User: The target is a HigA family addiction module antitoxin from Gammaproteobacteria, and the binder is a nanobody. Residues are numbered sequentially along each chain.
Target sequence: MFTLANPMHPGAFLKEAYMDPMDIKVTQLADKMGVSRSSVSRLVTGKSDLSYEMALRLAKVFKRSASGWMNLQTAYGLYQAKQKLELESI
Starting nanobody sequence: QVQLVETGGGLVQAGGSLRLSCAASGNIVSFYFVGWFRQAPGKQRELVAAIINNSFANYADSVKGRFTISRDNTKGSVYLQMNSLKPEDTAVYYCAARLRIQGLPRKLYWGRGTQVTVSS

The two are predicted to dock like this:
């Protein structure tokens, strides 16, 4: 059986693998994506999940497909849900 | 002081293979993110492959099926096996890791890079 590792929040991955290496700040990314600064801030600090719309907007800015972005959210969300279900099963 | 050191770059013919290695120095407590990036002249640095929190490897679409990232937790080393190399893979390859050193906060560290040149 395949066991999910503790995956990074997709917003943290965005910051670590894309924004920081390219020296892109929250305000600059918000401009490039056409969204509010607060939307980007909540994403990169892990305060919101990555939505389908945001994944499509990210794919227009970076060399990573929208499905590639959503795979990160899926891994993160399934891990969180599995931890919750395991606690409830005990 | 933490240093990441890349080795294994060089000149190779198209269709060939190279294996890059990244070694970290220091008293590392934990790894949160390890990855390989590349930057060709006149282009932005781009993600090639990464391992996040011991999760599945993540690859750029352009390298899927040709490159493999791996980690030796015993040695604290990260590798990038590059097969079926193409001229468009020519770039400086950088190792990067977000990690914690005993007594210091978690931080992102970069290597100096190693040149990979693929000739046709």
């Amino acid at each position: 059986m395949f066991t999910l590792a503790n995956p990074m929040h997709p917003g943290a991955f965005l910051k670590e693998a894309y924004m920081d290496p390219m020296d892109i700040k929250v305000t600059q990314l918000a401009d490039k994506m056409g969204v509010s600064r607060s939307s980007v801030s909540r994403l990169v600090t892990g305060k919101s999940d990555l939505s389908y719309e945001m994944a499509l907007r990210l794919a227009k800015v970076f060399k990573r497909s929208a499905s590639g972005w959503m795979n990160l959210q899926t891994a993160y969300g399934l891990y969180q849900a599995k931890q919750k279900l395991e606690l409830e099963s005990i | 002081q933490v240093q990441l050191v890349e080795t294994g770059g060089g000149l190779v013919q198209a269709g060939g293979s190279l294996r890059l290695s990244c070694a970290a120095s220091g008293n590392i407590v934990s790894f949160y993110f390890v990855g390989w990036f590349r930057q060709a002249p006149g282009k932005q640095r781009e993600l090639v492959a990464a391992i996040i929190n011991n999760s599945f490897a993540n690859y750029a679409d352009s390298v899927k099926g040709r490159f493999t990232i791996s980690r030796d937790n015993t040695k604290g080393s990260v590798y990038l096996q590059m097969n079926s190399l193409k001229p468009e893979d020519t770039a400086v390859y950088y190792c990067a890791a977000r990690l914690r050193i005993q007594g210091l906060p978690r931080k992102l560290y970069w290597g100096r890079g190693t040149q990979v040149t693929v000739s046709s």
Every structure and outcome discussed here is a model's prediction; none has been measured in an experiment. For the first trial, suppose Y32F in CDR1 and N58W in CDR2 were introduced into the binder. What would happen to its binding?

Model: It would probably weaken, so the starting design remains the parent. In the parent, binder Y32 only grazes target M8, while binder N58 hydrogen-bonds to target R64. The variant has no reliable modelled pose, so its new contacts are unknown. One likely reason is that bulky, mostly hydrophobic tryptophan is a poor stand-in for a small polar partner to a charged arginine, though the two substitutions were not separated.

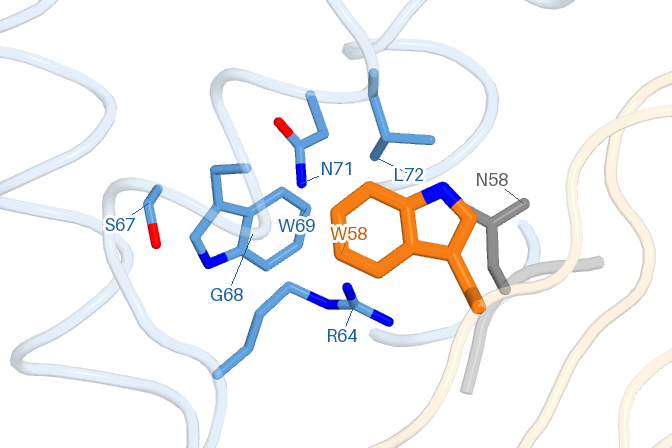
Close-up of N58W, with the old side chain in gray, the new one in orange and target residues including R64, W69 and L72 in blue. Each close-up shows one of several predicted models, with close polar atoms joined by dashes; the text counts only contacts that most of the models share.

User: Would F33R in CDR1, I52V in CDR2 and R98N in CDR3, made together, likely compromise the hold of the binder on the target?

Model: Yes, the predicted hold is far weaker, and the parent stays. Binder F33 packs against target F13 and A17, I52 against target M8 and F13, and R98 forms salt bridges with target E16 and D20. Again the variant's pose is too uncertain to read. R98N removes a positive charge that faces two acids, which may be part of the loss, but the trial cannot divide the blame among the three.

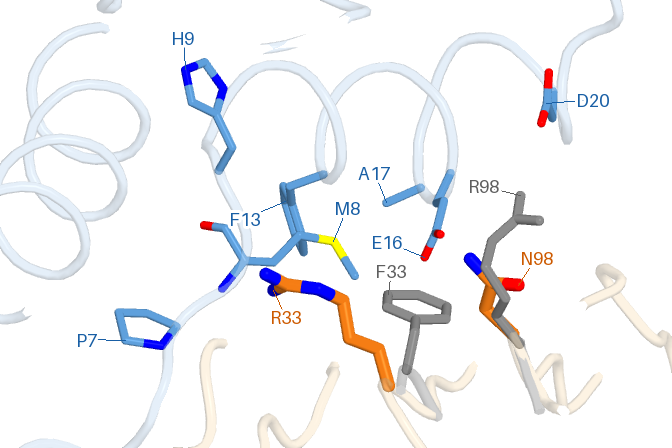
Close-up of F33R and R98N, the variant laid onto the earlier design's pose, with target residues including F13, E16, A17 and D20.

User: Is the combination F33S, I52V and N53L, with the last two in CDR2, a gain-of-affinity substitution set?

Model: No, it is predicted to reduce affinity, so the parent is unchanged. Besides the F33 and I52 packing already described, the parent has binder N53 touching target N6 and hydrogen-bonding to its backbone. The variant's own contacts can't be modelled with confidence. Leucine's side chain cannot make that hydrogen bond, and serine offers far less surface than phenylalanine; either could contribute.

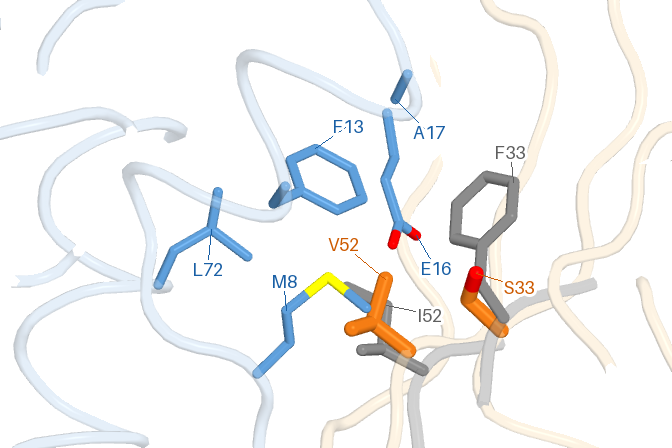
Close-up of I52V and F33S, the variant laid onto the earlier design's pose, with target residues including M8, F13, E16 and A17.

User: I'm curious whether F33H, N54W and N58L together leave the target bound more firmly than the parent does.

Model: No, much less firmly, by prediction, and the parent stays. Binder N54, in CDR2, has no steady contact to lose. The other two positions do: F33 packs on target F13 and A17, and N58 hydrogen-bonds to target R64. No trustworthy pose shows what replaces them. Leucine cannot hydrogen-bond through its side chain, which plausibly costs the R64 contact, but the separate effects remain unknown.

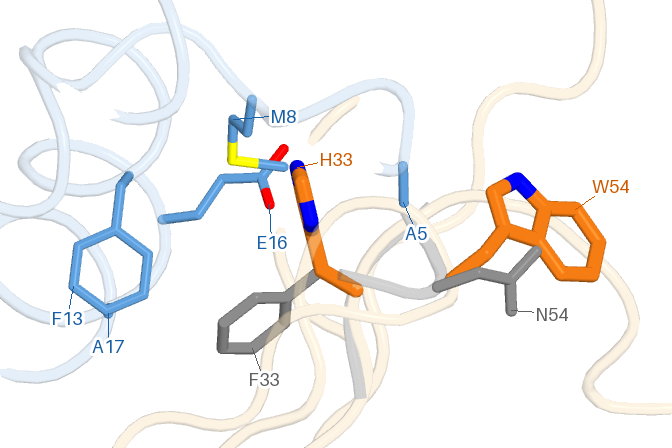
Close-up of F33H and N54W, the variant laid onto the earlier design's pose, with target residues including M8, F13, E16 and A17.

User: Suppose I52V were introduced alongside L108S in CDR3. What would happen to binding?

Model: It would likely improve by a large margin, and this design becomes the parent. Binder V52 still packs on target M8 and F13 and adds E16. Position 108 makes only light contact either way, moving from target E16 and D20 to D20 and P21.

The modelled pose also shifts. Binder F33 trades target F13 for P21, and framework F37 trades A17 for M22. Framework Q44 gains a hydrogen bond to the backbone of target V61, while framework L47 loses its packing on A17. The shift as a whole may matter more than either side chain, but the pair was not tested apart. I52V also appeared in two weaker combinations, so its company clearly matters.

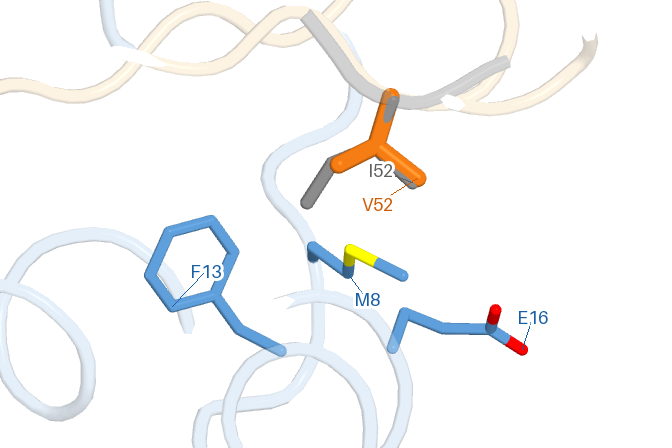
Close-up of I52V, the old binder laid onto the new pose, with target residues M8, F13 and E16.

User: Would S55P, in CDR2, likely compromise the hold of this new parent?

Model: Yes, the hold is expected to weaken, so the parent stays. Neither S55 nor P55 has a steady target contact, yet the pose shifts. Binder F33 loses target P21, F37 exchanges target M22 for A17, and Q44 loses its hydrogen bond to the V61 backbone. A new salt bridge from binder R98 to target E16 does not appear to compensate. Proline restricts the backbone, so the harm may come through loop shape.

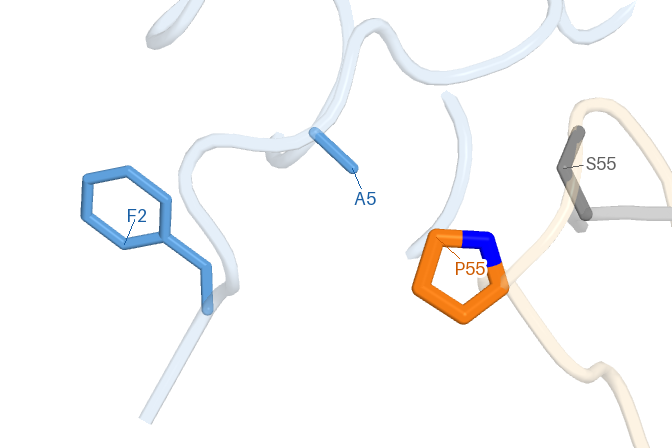
Close-up of S55P, with target residues F2 and A5.

User: Is S55Y, combined with F56L in CDR2 and R106T in CDR3, a gain-of-affinity change?

Model: No, affinity is predicted to drop sharply, and the parent is kept. Binder Y55 gains packing on target T3. But F56, which packs on target P7, M8, F13 and L72, becomes a leucine that reaches only L4, and R106 gives up its salt bridge with target E16. The Q44 hydrogen bond to V61 disappears too. Losing a broad aromatic contact and a charge pair together is a reasonable explanation, though neither loss is isolated.

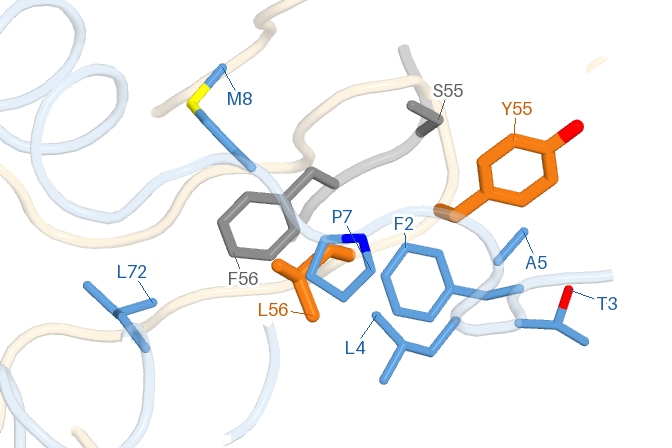
Close-up of F56L and S55Y, with target residues including T3, L4, P7, M8 and L72.

User: I'd appreciate your insight on whether N53R, in CDR2, leaves the target bound more firmly than the parent does.

Model: Yes, more firmly, according to the prediction, and N53R joins the parent. In the current pose binder N53 has no steady contact. R53 packs on target M8 and E16 and forms a salt bridge with E16. Binder R106 loses its own salt bridge to that same acid, so the charge pairing is relocated rather than simply added. The likely benefit is that a long, positive side chain both pairs with E16 and covers M8.

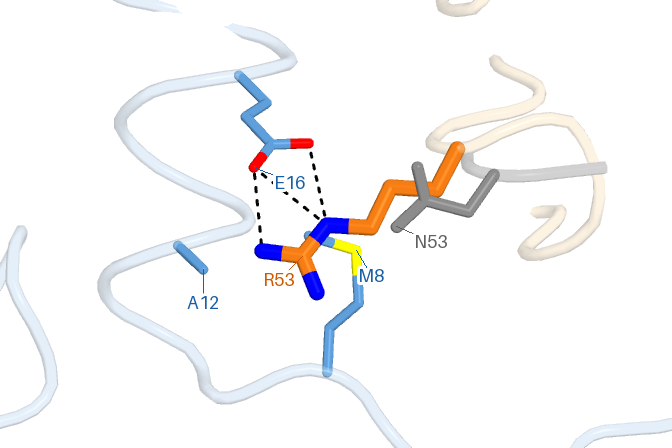
Close-up of N53R, with target residues M8, A12 and E16.

User: Suppose S108R were introduced into CDR3. What would happen to binding?

Model: It would probably weaken severely, leaving the parent in place. Binder S108 hydrogen-bonds to the backbone of target D20. R108 instead bonds to the backbone of target E16 and forms a salt bridge with its side chain. That sounds attractive, but the pose shifts: F33 loses target P21, F37 loses M22 and Q44 loses its V61 hydrogen bond. The large new side chain may force a less favorable arrangement, which one extra charge pair does not repay.

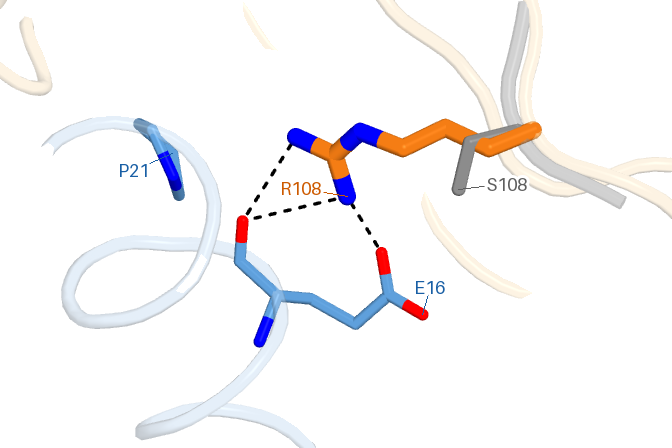
Close-up of S108R, the old binder laid onto the new pose, with target residues E16 and P21.

User: Would R53N together with Y59F, both in CDR2, likely compromise the hold?

Model: Yes, the predicted hold weakens, and the parent stays. Binder R53 loses its packing on target M8 and E16 and its salt bridge with E16; N53 merely brushes M8. R106 recovers a salt bridge with E16, but this does not restore the ranking. Position 59 lightly touches target R64 before and after, so the visible loss sits at 53. That agrees with the N53R trial, although Y59F could still contribute.

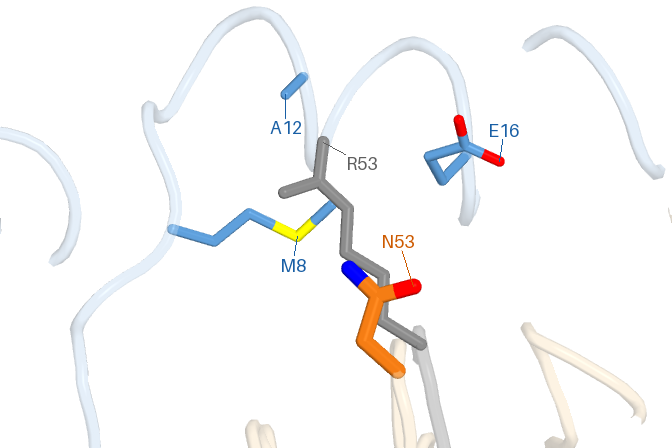
Close-up of R53N, with target residues M8, A12 and E16.

User: Is F33L, alone in CDR1, a gain-of-affinity substitution?

Model: No, it is predicted to reduce affinity greatly, so the parent is unchanged. Binder F33 packs on target E16, A17 and P21, whereas L33 keeps only A17. Leucine is hydrophobic too, so greasiness alone seems insufficient here; the likely shortfall is the breadth of the aromatic ring. With a single substitution, the loss belongs to this position.

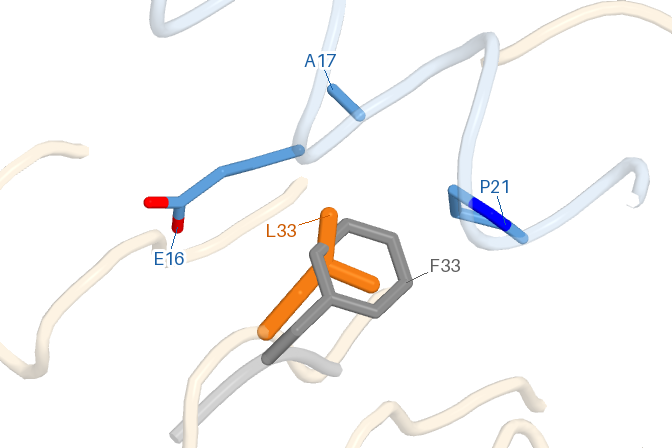
Close-up of F33L, with target residues E16, A17 and P21.

User: I'm curious whether A57I in CDR2, with L104G and P105E in CDR3, leaves the target bound more firmly than the parent does.

Model: Yes, more firmly, by prediction, and all three substitutions are carried into the parent. None of these binder positions has a steady target contact before or after, so the contacts do not explain the gain. Nor can it be assigned to any one of the three.

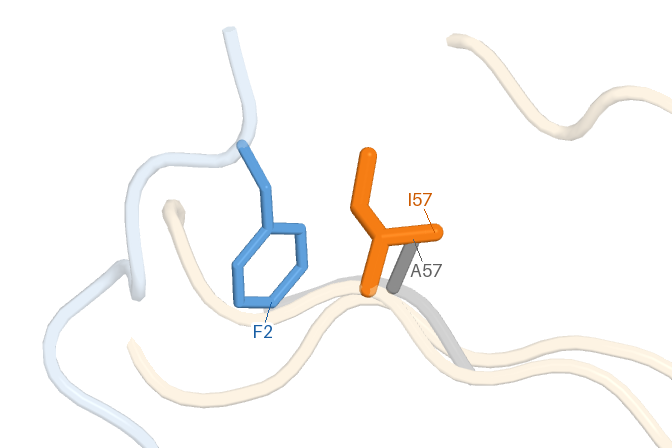
Close-up of A57I, with target residue F2.

User: Suppose S55T were introduced into CDR2. What would happen to binding?

Model: Probably little change at all, so the parent stays. Neither binder S55 nor T55 makes a steady target contact. Threonine is a modest change, still small and polar, which fits the neutral prediction.

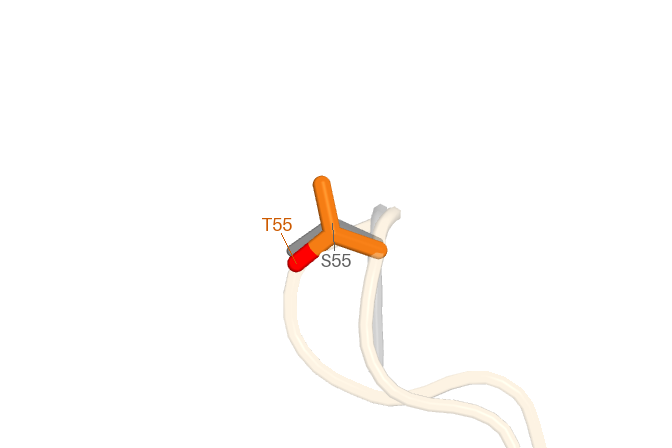
Close-up of S55T, where no target residue is close enough to be drawn.

User: Would R53K and F56Y in CDR2, plus S108L in CDR3, likely compromise the hold?

Model: Yes, the model expects a much weaker hold, and the parent stays. Binder K53 keeps the positive charge and the packing on target M8 but loses the E16 salt bridge. Y56 retains target P7 while losing M8, F13 and L72. L108 still packs on target P21 but loses the hydrogen bond to the D20 backbone. Q44 also loses its contacts with target V61, F62 and K63. Leucine's nonpolar side chain explains the missing bond at 108, but not how much each substitution costs.

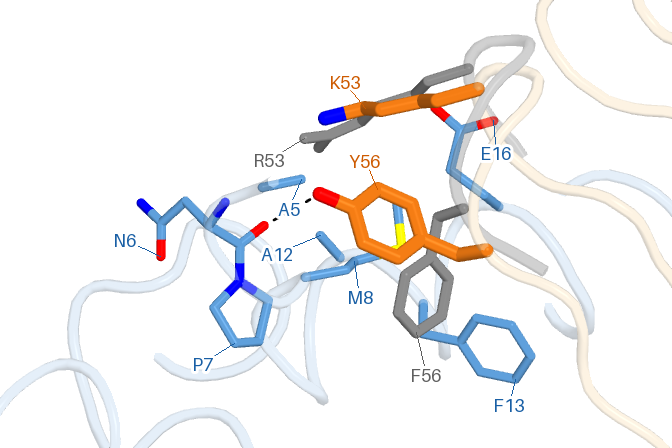
Close-up of F56Y and R53K, with target residues including P7, M8, F13 and E16.

User: Is the set F56L, N58K and S108L a gain-of-affinity change?

Model: No, affinity is predicted to fall sharply, and the parent is kept. At stake are F56's packing on target P7, M8, F13 and L72, N58's packing on F13 and hydrogen bond to R64, and S108's hydrogen bond to the D20 backbone. The variant's pose is too uncertain to show what survives. N58K would place a positive charge near positive R64, a plausible source of repulsion, but the effects are not separated.

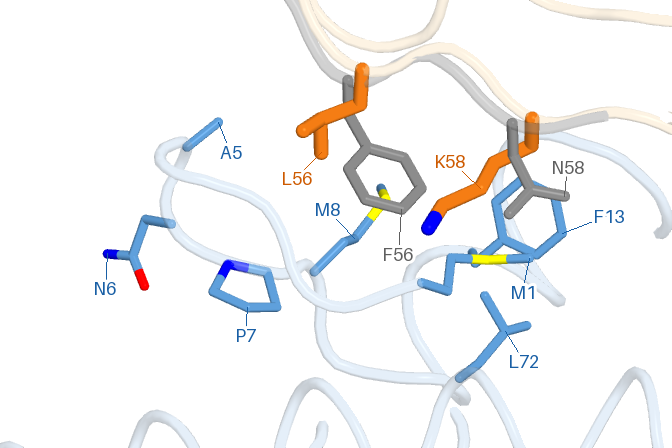
Close-up of F56L and N58K, with target residues including P7, M8, F13 and L72.

User: I'd like your view on whether F33L in CDR1, with R53N and N58I in CDR2, leaves the target bound more firmly than the parent does.

Model: No, less firmly, by prediction, so the parent stands. The pose shifts. Binder L33 packs on target F13 instead of A17 and P21. N53 swaps its E16 salt bridge for a hydrogen bond to the N6 backbone, and I58 packs on F13 and L72 but loses the bond to R64. Binder Y32 gains a hydrogen bond to E16, yet Q44 loses its bond to V61. New contacts evidently do not make up for the old set, perhaps because a charge pair and polar bonds are given up.

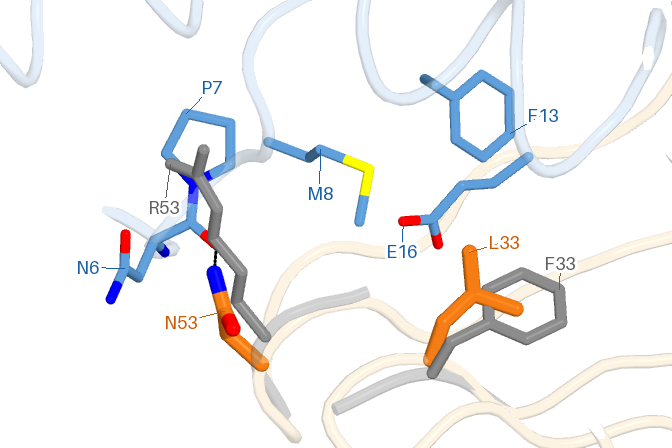
Close-up of R53N and F33L, the old binder laid onto the new pose, with target residues including N6, M8, F13 and E16.

User: Taking all the trials together, which design ranks highest?

Model: The parent that carries I52V, L108S, N53R, A57I, L104G and P105E. It is predicted to bind far better than the starting design, with a confidently modelled interface.
Final nanobody sequence: QVQLVETGGGLVQAGGSLRLSCAASGNIVSFYFVGWFRQAPGKQRELVAAIVRNSFINYADSVKGRFTISRDNTKGSVYLQMNSLKPEDTAVYYCAARLRIQGGERKSYWGRGTQVTVSS

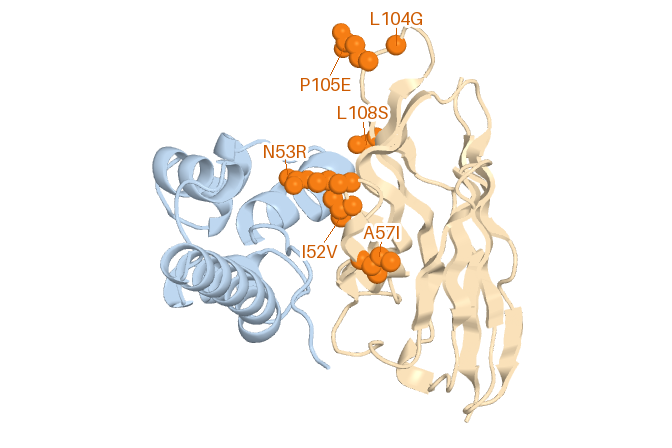
The whole final complex, with the target in pale blue, the binder in pale orange and the side chains that differ from the start as orange spheres.

User: What does this target want from a binder?

Model: The predictions favor a broad hydrophobic contact framed by well-placed polar and charged groups. At 33, keep phenylalanine against target A17 and P21: leucine alone is costly, and arginine, serine and histidine all appear in weaker combinations. At 56, phenylalanine covers target P7, M8, F13 and L72; leucine and tyrosine fare badly, though only in combinations. Valine at 52 suits target M8 and F13, but its benefit was never separated from L108S.

For charge, arginine at 53 is the best-supported choice, reaching both target E16 and M8. Keeping R98, which pairs with target D20 in the final model, also looks sensible, though its only replacement came in a group. At 58, asparagine bonds to target R64, and every set replacing it ranks lower. At 108, a small serine bonds to the D20 backbone; arginine is clearly unfavorable, and leucine is doubtful.

Avoid proline at 55, where threonine is tolerated. Preserve framework Q44, whose bond to the target V61 backbone is often lost in weaker variants, though Q44 itself was never changed. Finally, don't judge a substitution by one new salt bridge: S108R gains one and is still predicted to bind far worse. The gain from A57I, L104G and P105E is a reminder that contacts do not explain everything.